A binder for this site on the DUF4920 domain-containing protein from Aliidiomarina has to reconcile several kinds of chemistry. Exposed backbone offers hydrogen bonds, nonpolar side chains offer surface to bury, and an acidic loop lies close to arginines and a lysine, so a charge that suits one neighbour may repel the next.

Target sequence: MRTSLITTLLFALTVFVTSAQANNSNGLSFGETIPNIETTSLETFFENPESYIGKNILIEGVVTNSCERMGCWMSLKTTADHELFRIKVNDGEMVFPIAARGKTAWAYGAIETVELAPEEGSENPRTLFQLRPTGVRVAGE

Starting antibody Fv: VH: QVQLVQSGAEVKKPGASVKVSCKASGYTFTNHLIHWVRQAPGQRPEWMGWINPVFDMQKYSQKFQDRVNLTRDTSASTVFMELINLRFEDTAIYYCIRAFRKYPWGQGTLVTVSS VL: EIVLTQSPLSLPVTLGQPASISCRSSQDLVNEDGEDVLNWFQQRPGQSPRRLIYKASERDSGVPDRFSGSGSGTDFTLRISRVEAEDIGVYYCMQLRHYPLTFGQGTRLEIK

Backbone model:
Amino acid sequence: MRTSLITTLLFALTVFVTSAQANNSNGLSFGETIPNIETTSLETFFENPESYIGKNILIEGVVTNSCERMGCWMSLKTTADHELFRIKVNDGEMVFPIAARGKTAWAYGAIETVELAPEEGSENPRTLFQLRPTGVRVAGE
Amino acid sequence: QVQLVQSGAEVKKPGASVKVSCKASGYTFTNHLIHWVRQAPGQRPEWMGWINPVFDMQKYSQKFQDRVNLTRDTSASTVFMELINLRFEDTAIYYCIRAFRKYPWGQGTLVTVSS
Amino acid sequence: EIVLTQSPLSLPVTLGQPASISCRSSQDLVNEDGEDVLNWFQQRPGQSPRRLIYKASERDSGVPDRFSGSGSGTDFTLRISRVEAEDIGVYYCMQLRHYPLTFGQGTRLEIK
Repeated sequence: MRTSLITTLLFALTVFVTSAQANNSNGLSFGETIPNIETTSLETFFENPESYIGKNILIEGVVTNSCERMGCWMSLKTTADHELFRIKVNDGEMVFPIAARGKTAWAYGAIETVELAPEEGSENPRTLFQLRPTGVRVAGE
Repeated sequence: QVQLVQSGAEVKKPGASVKVSCKASGYTFTNHLIHWVRQAPGQRPEWMGWINPVFDMQKYSQKFQDRVNLTRDTSASTVFMELINLRFEDTAIYYCIRAFRKYPWGQGTLVTVSS
Repeated sequence: EIVLTQSPLSLPVTLGQPASISCRSSQDLVNEDGEDVLNWFQQRPGQSPRRLIYKASERDSGVPDRFSGSGSGTDFTLRISRVEAEDIGVYYCMQLRHYPLTFGQGTRLEIK
């Protein structure tokens, strides 16, 4: 087995998987069909997050938490503690299951901001970025 | 354009059961909730519960949780509301509501409970 | 259980004049995002209800701009700036902040 064949397969699978997993996963699917466009990673998003406000984008990220009360949001893993991102639906529209935690999610929709009060023992208000989706997908088992 | 079409009016006796269907047309089922609400004559609307038809998850109003069952048939794009042990005060119009965009309501199903 | 109290319950109006409908909640309806989780519905005679306003002030698509929602916390208002004949019907507020979801009594809008 040649090293170049393995490297080529991994590269091709990596590129194809990012696009295909958004559309062809056998996991959870919410709302409308997700368009076949390039994903925006949270790393890329947080390089200039204000530039995305009000724009529709396809975000990909790992679910860290969700709320069971009304079930209307899932938070996504970021690279820095001050970088806060979640997928938020209107109350009463959807309920995200706890089983989504730790899985990759894709969400297409508009970027919004919410100003949060400072954390206990901190100084400044925090900005939460959230995506109000028209479509969401969570990877399967 | 999403439409919710409910089954026709029913007349039932006290102690019987009723099962109202709500068929979605113009789309396939999504994870958006289908709420069920009833309105008795001269009364405000009353929320009974919701179903997520893709996950088969339900939430019931405590008032109804012992008597209502929400189910679905995904192949037929249909949800069902079953209410058991009917009483005279269960006489109402029953509505299904899709919790997405303009919140379309079904046309309503009159259930009359009489002896 | 959250009680929504609408006033007035009957609202006769003259065509072309403004109308206001109040909805008062027994508890705060603000969610963790600072959004007021209150909807307004219109039910025209012989029709199913339709949503006019969500999040207290957001107009649904296709709803005429003469309809507006305002208020926060526990006190909310639906306003029609100029009543038209097609606005006849019953208007309900609904809260989705706390289970069980609840409705107001309804306000019947009638032309004088």

All structures and binding outcomes here are computed predictions, not measurements. Binder residues carry H: or L: for the heavy or light chain, target residues have no prefix, and numbering is sequential along each chain. Each design is made from, and compared with, the best so far, called the incumbent.

How does binding shift, if at all, with H:W50Y + H:M57I + H:A99S + L:Y99N? H:W50 and H:M57 in CDR-H2 rest against V95, H:A99 in CDR-H3 meets E93, and L:Y99 in CDR-L3 covers M70. Predicted binding shifts sharply downward, and the starting design stays. No reliable pose emerges; reduced nonpolar cover over V95 and M70 is a plausible cause, but no single mutation can be blamed.

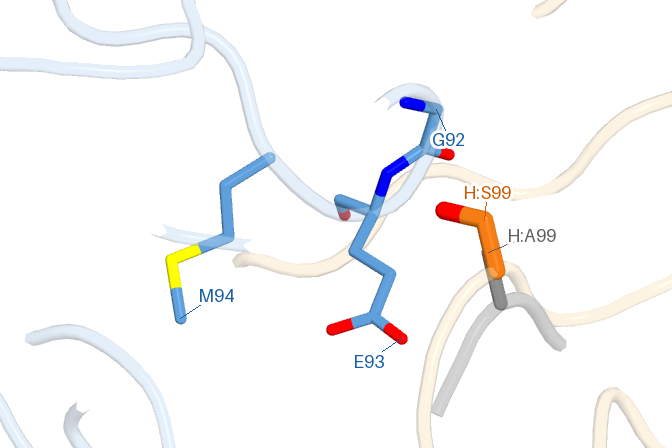
H:A99S is overlaid on the incumbent's pose near G92, E93 and M94, with the old side chain gray, the new one orange and target residues blue. In every panel, a dashed line is a polar contact in that particular model; some don't hold up in repeat predictions, and the text doesn't count them.

Does L:D33I hold the target more tightly? This CDR-L1 aspartate forms salt bridges with R86 and K88 and touches V114. In the model, yes, and it becomes the incumbent. Isoleucine lies against K88 and V114, while L:E32 takes over the bridge to K88. Nonpolar contact probably suits this spot, with a neighbouring acid available to pair with the lysine.

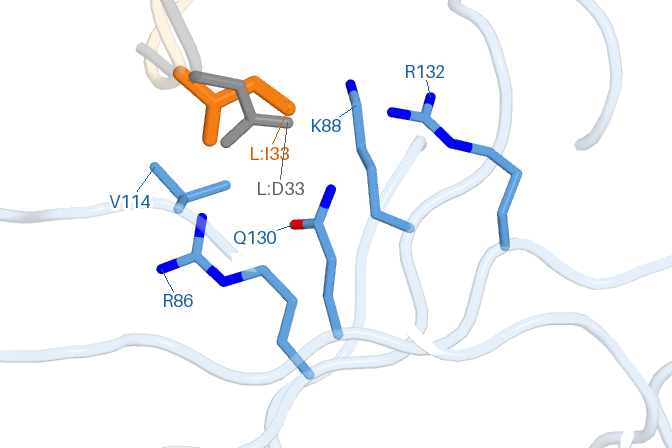
L:D33I is shown with R86, K88 and V114.

What does L:E32Y + L:H98W + L:L101W do to the bound state? L:E32 pairs with K88 but sits near acidic D91; in CDR-L3, L:H98 grazes R69 and L:L101 grazes M70. The modelled complex is greatly destabilised, so the incumbent stays. With no dependable pose, the lost charge pair and crowding by larger rings remain only possible explanations.

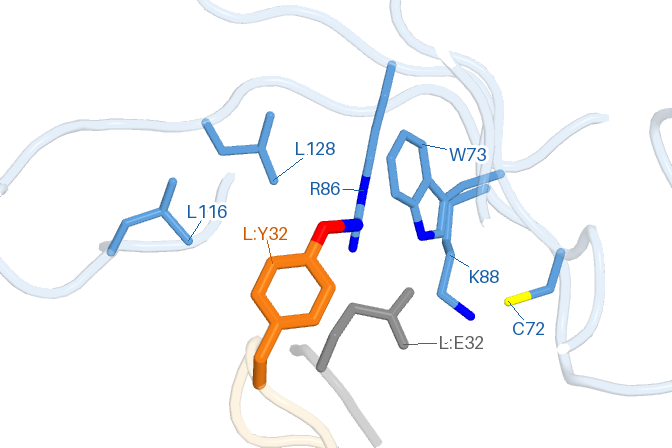
L:E32Y is shown with W73, R86 and K88.

Does H:H32F + L:R97Y weaken the interaction? H:H32 in CDR-H1 hydrogen-bonds to the G31 backbone, and L:R97 in CDR-L3 lies near the similarly charged R69. No, the predicted interaction tightens, and both mutations carry forward. Phenylalanine lies along G31 and E32, while tyrosine contacts R69 and hydrogen-bonds to it through its own backbone. Broader packing, relief of repulsion, or both may account for the gain.

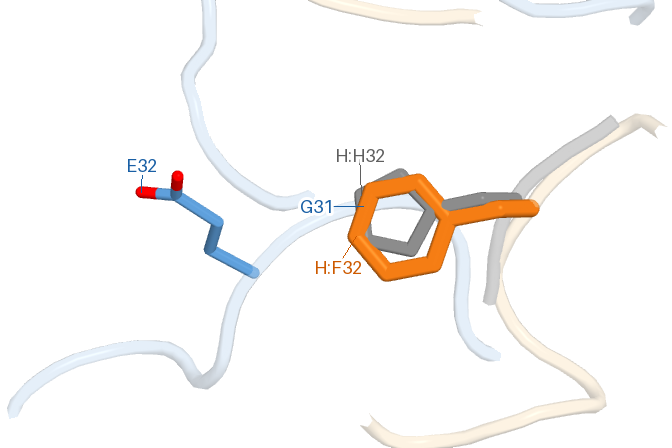
H:H32F is shown beside G31 and E32.

Is H:N52G + L:Y99K + L:L101Y beneficial, detrimental or neutral? H:N52 in CDR-H2 brushes F30 and V95, while M70 meets L:Y99 firmly and L:L101 lightly. It is predicted to be detrimental and is dropped. Glycine makes no lasting contact, lysine only skims M70, and the new tyrosine meets D91. Uncovering M70 may contribute, as may losing the hydrogen bond between L:N31 and D91.

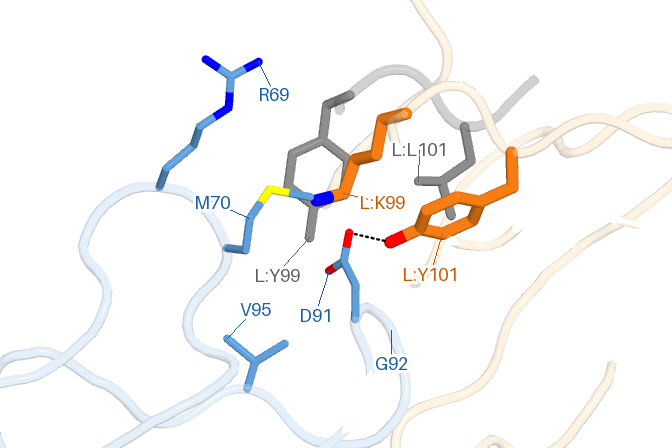
L:Y99K + L:L101Y is shown with R69, M70 and D91.

Is H:N52L + H:F55L + H:A99M + L:Y97R an improvement or a regression? H:N52 skims F30 and V95, H:F55 in CDR-H2 covers L28, F30 and P97, H:A99 meets E93, and L:Y97 engages R69. It is a predicted improvement and becomes the incumbent, restoring the original L:R97. H:L55 keeps L28 and P97, while the other new residues touch the target only lightly. Elsewhere, H:L33 gains contact with M94, and hydrogen bonds form from H:H35 to the G92 backbone and H:Y103 to E93. The benefit may come indirectly, from better seating of that target loop.

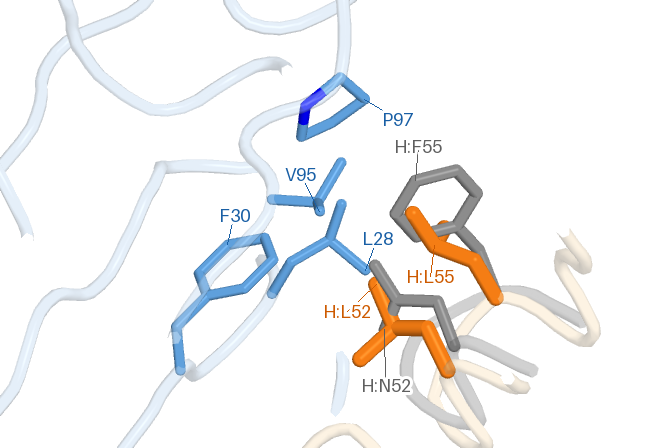
H:F55L + H:N52L is shown with L28, F30, V95 and P97.

Which way, if any, does L:E58N move binding? This CDR-L2 glutamate has no persistent target contact. Predicted binding hardly moves, and the incumbent stays. Asparagine also remains out of contact, and a new hydrogen bond from L:K55 to N90 brings no evident benefit.

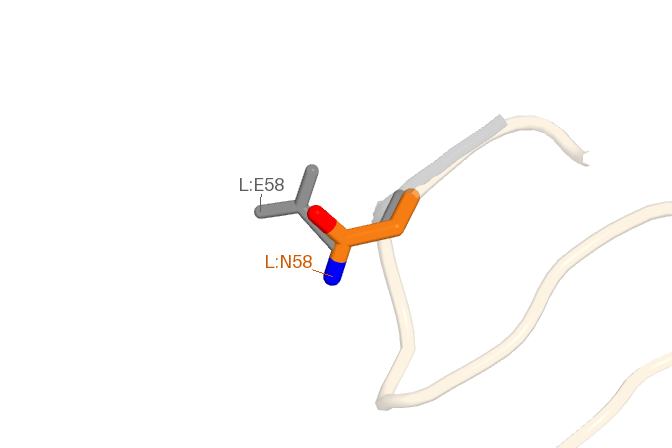
L:E58N is shown with no target residue close enough to draw.

Does H:N31Y + H:M99H + H:F100Q + L:H98L grip more tightly? H:N31 follows S29, F30 and G31, bonding to the G31 backbone, and H:F100 in CDR-H3 contacts E32, M94 and T134. H:M99 brushes G92 and E93, and L:H98 brushes M70. Seemingly not; the predicted grip loosens greatly, and the design is dropped. No trustworthy pose results, though replacing the well-surrounded H:F100 ring with a polar amide is one suspect.

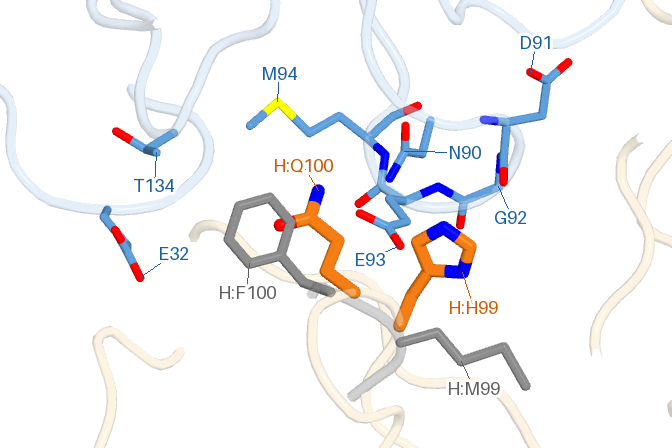
H:F100Q + H:M99H is overlaid on the incumbent's pose near E32, E93, M94 and T134.

How does H:L33M + H:Y103H + L:E32I + L:I33Y affect the bound state? H:L33 rests on M94 and V95, H:Y103 hydrogen-bonds to E93, L:E32 pairs with K88, and L:I33 meets K88 and V114. The computed complex is strongly destabilised, so the incumbent stands. Methionine keeps the leucine's contacts and adds E93, and tyrosine bonds to R86 while reaching V114, L116 and L128. However, H:H103 and L:I32 disengage, and L:N31 loses its bond to D91. The lost polar pairings may outweigh the added contact.

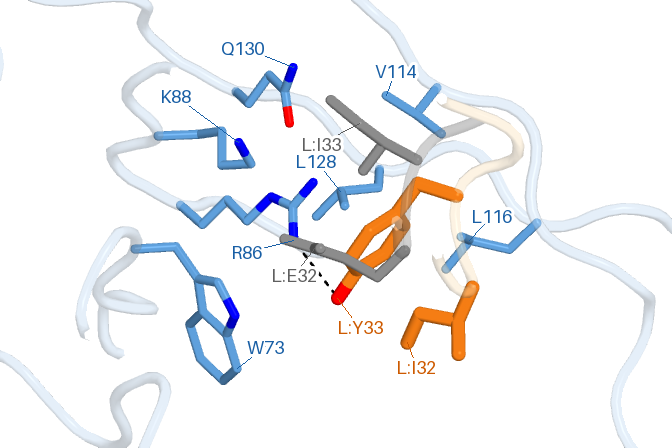
L:I33Y + L:E32I is shown with R86, K88, V114, L116 and L128.

Does H:L33N + H:L55F + H:R101Y + L:I33L weaken the interaction? H:L33 covers M94 and V95, H:L55 covers L28 and P97, the H:R101 backbone bonds to E93, and L:I33 touches K88 and V114. Yes, the predicted interaction is far weaker, and none is kept. The pose is too uncertain to read, but polar asparagine would plausibly be a poor partner for M94 and V95.

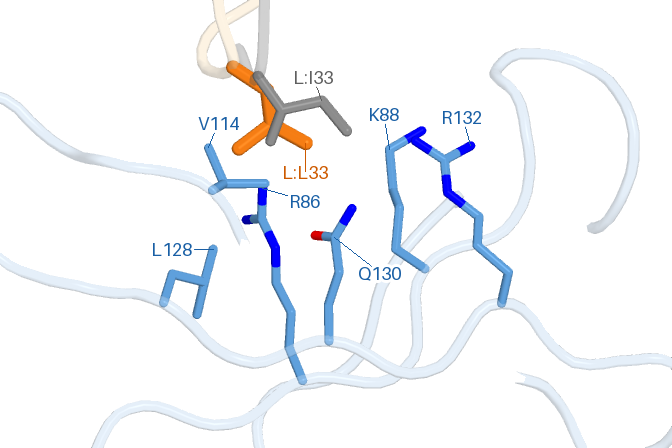
L:I33L is shown with R86, K88 and V114.

Which word fits H:M99K + L:N31K: beneficial, detrimental or neutral? H:M99 lightly touches G92 and E93, and L:N31 in CDR-L1 hydrogen-bonds to D91. It is strongly detrimental in the prediction, and the incumbent stays. H:K99 settles against G92, while L:K31 lands near R69 and L:E32 loses its bridge to K88. Neither new lysine pairs with the acidic loop, and trading a hydrogen bond for repulsion probably hurts.

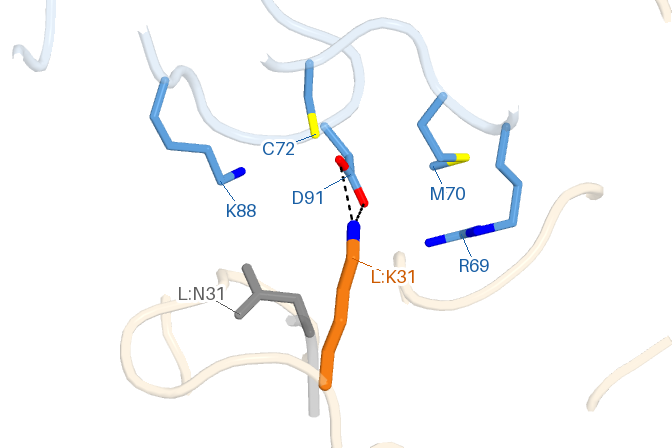
L:N31K is shown with R69, K88 and D91.

Does L:V30T improve on the incumbent or fall behind it? This CDR-L1 valine makes no sustained contact with the target. Neither; it is predicted to perform on par and is not adopted here. Threonine is similar in size and equally disengaged, which likely explains the tie.

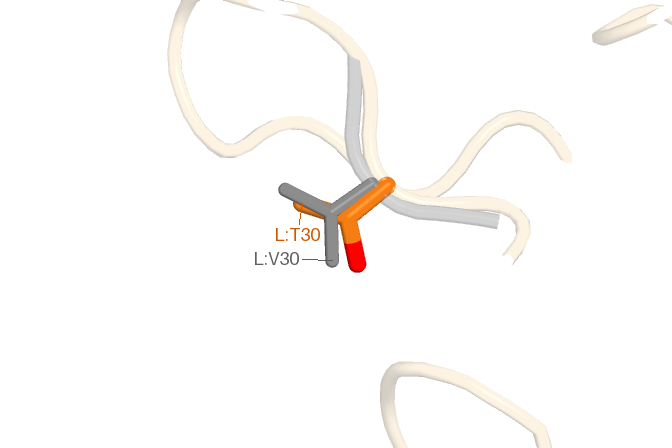
L:V30T is shown with no target residue near enough to draw.

How, if at all, does binding shift with H:F32Y + H:P53I + L:V30T? H:F32 lies against G31 and E32, whereas H:P53 in CDR-H2 and L:V30 have no regular target partner. Predicted binding shifts upward, and all three carry forward. Tyrosine hydrogen-bonds to the backbone of G31 and E32; the other two stay out of contact, although H:V54 now reaches L28. The added hydroxyl is an attractive explanation, but removing proline could also reshape CDR-H2.

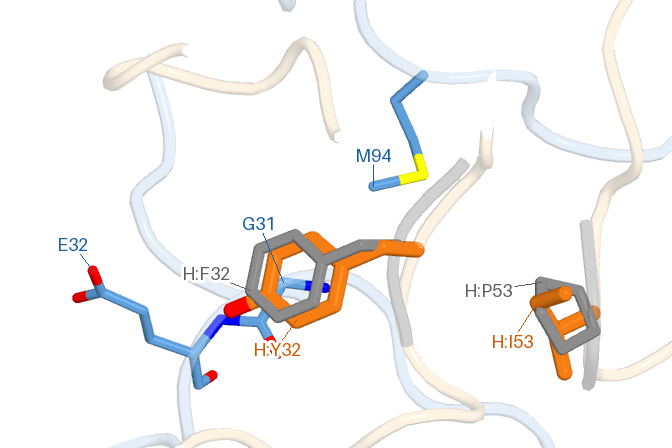
H:F32Y + H:P53I is shown with G31, E32 and M94.

Does H:N31P hold on more tightly? The asparagine runs along S29, F30 and G31, bonding to the G31 backbone through both its main chain and its side chain. Seemingly not; the modelled grip stays similar, and asparagine remains. Proline preserves the packing and the main-chain bond, suggesting that the side-chain bond is dispensable.

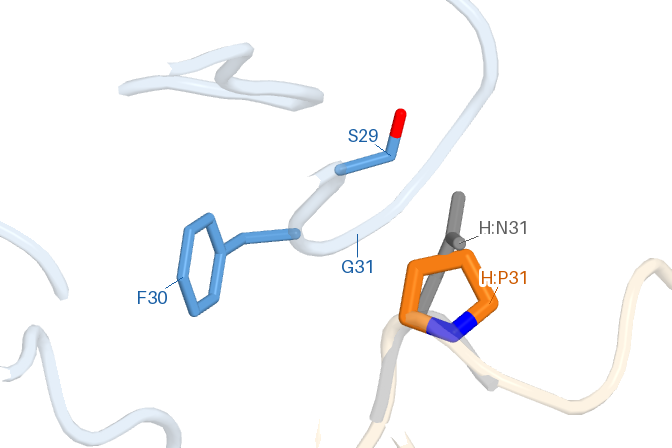
H:N31P is shown beside S29, F30 and G31.

What is the impact of H:L33Y + H:F100W + L:L101N on the bound state? H:L33 meets M94 and V95, H:F100 sits among G31, E93, M94 and T134, and L:L101 grazes M70. The predicted complex is destabilised, so the incumbent stays. Tyrosine adds a bond to the V95 backbone, tryptophan exchanges E93 for V89, and asparagine leaves M70. Bonds are both gained and lost elsewhere, and the contacts do not clearly explain the decline.

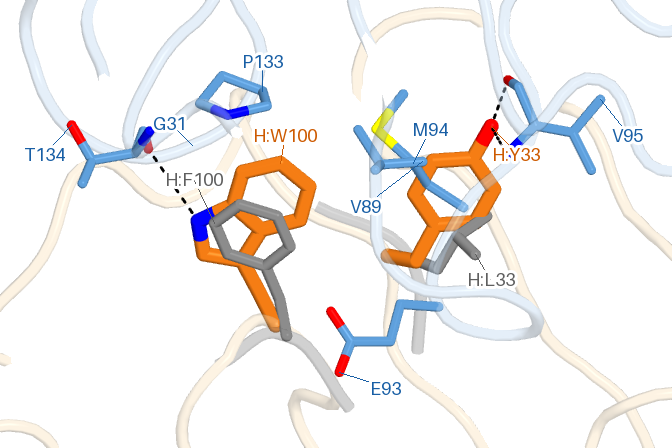
H:F100W + H:L33Y is shown with V89, E93, M94, V95 and T134.

Does H:N31S weaken the interaction? It replaces the same asparagine that lines S29, F30 and G31. No, the computed interaction is essentially unaffected, and the incumbent stands. Serine keeps the main-chain bond to G31 and adds a bond to the S29 backbone. As with proline, backbone placement seems to matter more than the amide.

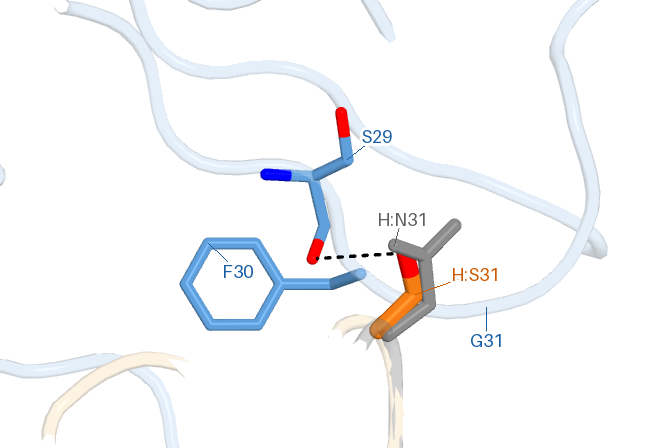
H:N31S is shown beside S29, F30 and G31.

Would you call H:T30S + H:Y103F + L:V37G beneficial, detrimental or neutral? H:T30 in CDR-H1 skims S29, H:Y103 bonds to E93, and L:V37 in CDR-L1 rests against D91. It is neutral in the prediction and is not adopted. Serine still skims S29, phenylalanine only brushes E93, glycine loses contact, and the L:N31 bond to D91 disappears. New packing by H:H35, H:V54 and H:M99 may compensate, and neither the H:Y103 bond nor the L:N31 bond appears indispensable.

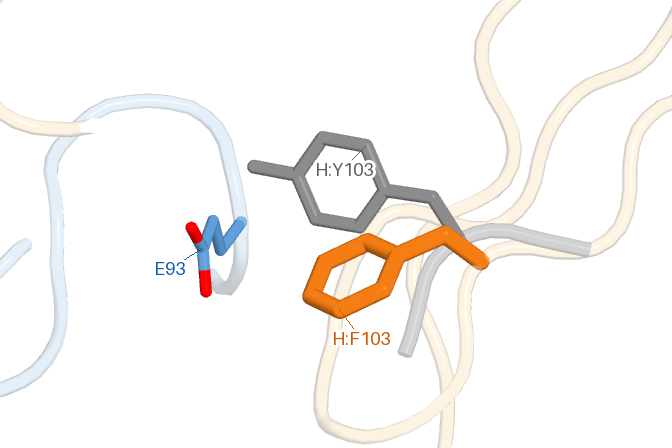
H:Y103F is shown beside E93.

The best design overall is the incumbent established by H:F32Y + H:P53I + L:V30T. Relative to the start it carries H:H32Y + H:N52L + H:P53I + H:F55L + H:A99M + L:V30T + L:D33I, and it is predicted to bind far better, with a confidently modelled interface.

Its sequence: VH: QVQLVQSGAEVKKPGASVKVSCKASGYTFTNYLIHWVRQAPGQRPEWMGWILIVLDMQKYSQKFQDRVNLTRDTSASTVFMELINLRFEDTAIYYCIRMFRKYPWGQGTLVTVSS VL: EIVLTQSPLSLPVTLGQPASISCRSSQDLTNEIGEDVLNWFQQRPGQSPRRLIYKASERDSGVPDRFSGSGSGTDFTLRISRVEAEDIGVYYCMQLRHYPLTFGQGTRLEIK

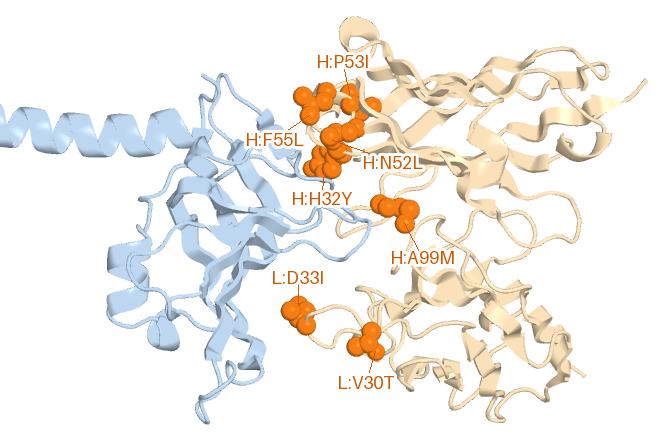
The final complex is shown with the target pale blue, the binder pale orange and side chains that differ from the start as orange spheres.

The predictions favor a binder that meets exposed backbone with hydrogen bonds and covers nonpolar patches. Along S29 to E32, that means an aromatic ring at H:32, preferably tyrosine, and a compact residue at H:31, where asparagine, serine and proline all serve. Nonpolar cover comes from H:L33, H:W50 and H:F100 around M94 and V95, H:V54 and H:L55 around L28 and P97, and L:Y99 on M70. The clearest individual preference is isoleucine over aspartate at L:33, beside V114. Acids at L:32 and L:35 pair with R86 and R132, while H:H35, H:R101, H:Y103, L:N31 and L:R51 give the D91 to E93 loop polar partners, some apparently replaceable.

The predictions disfavor adding lysines at H:99 and L:31 together, putting polar residues in place of the nonpolar cover, and introducing several larger rings at once. Those cautions come from combined mutations, so they apply more firmly to the combinations than to any single position.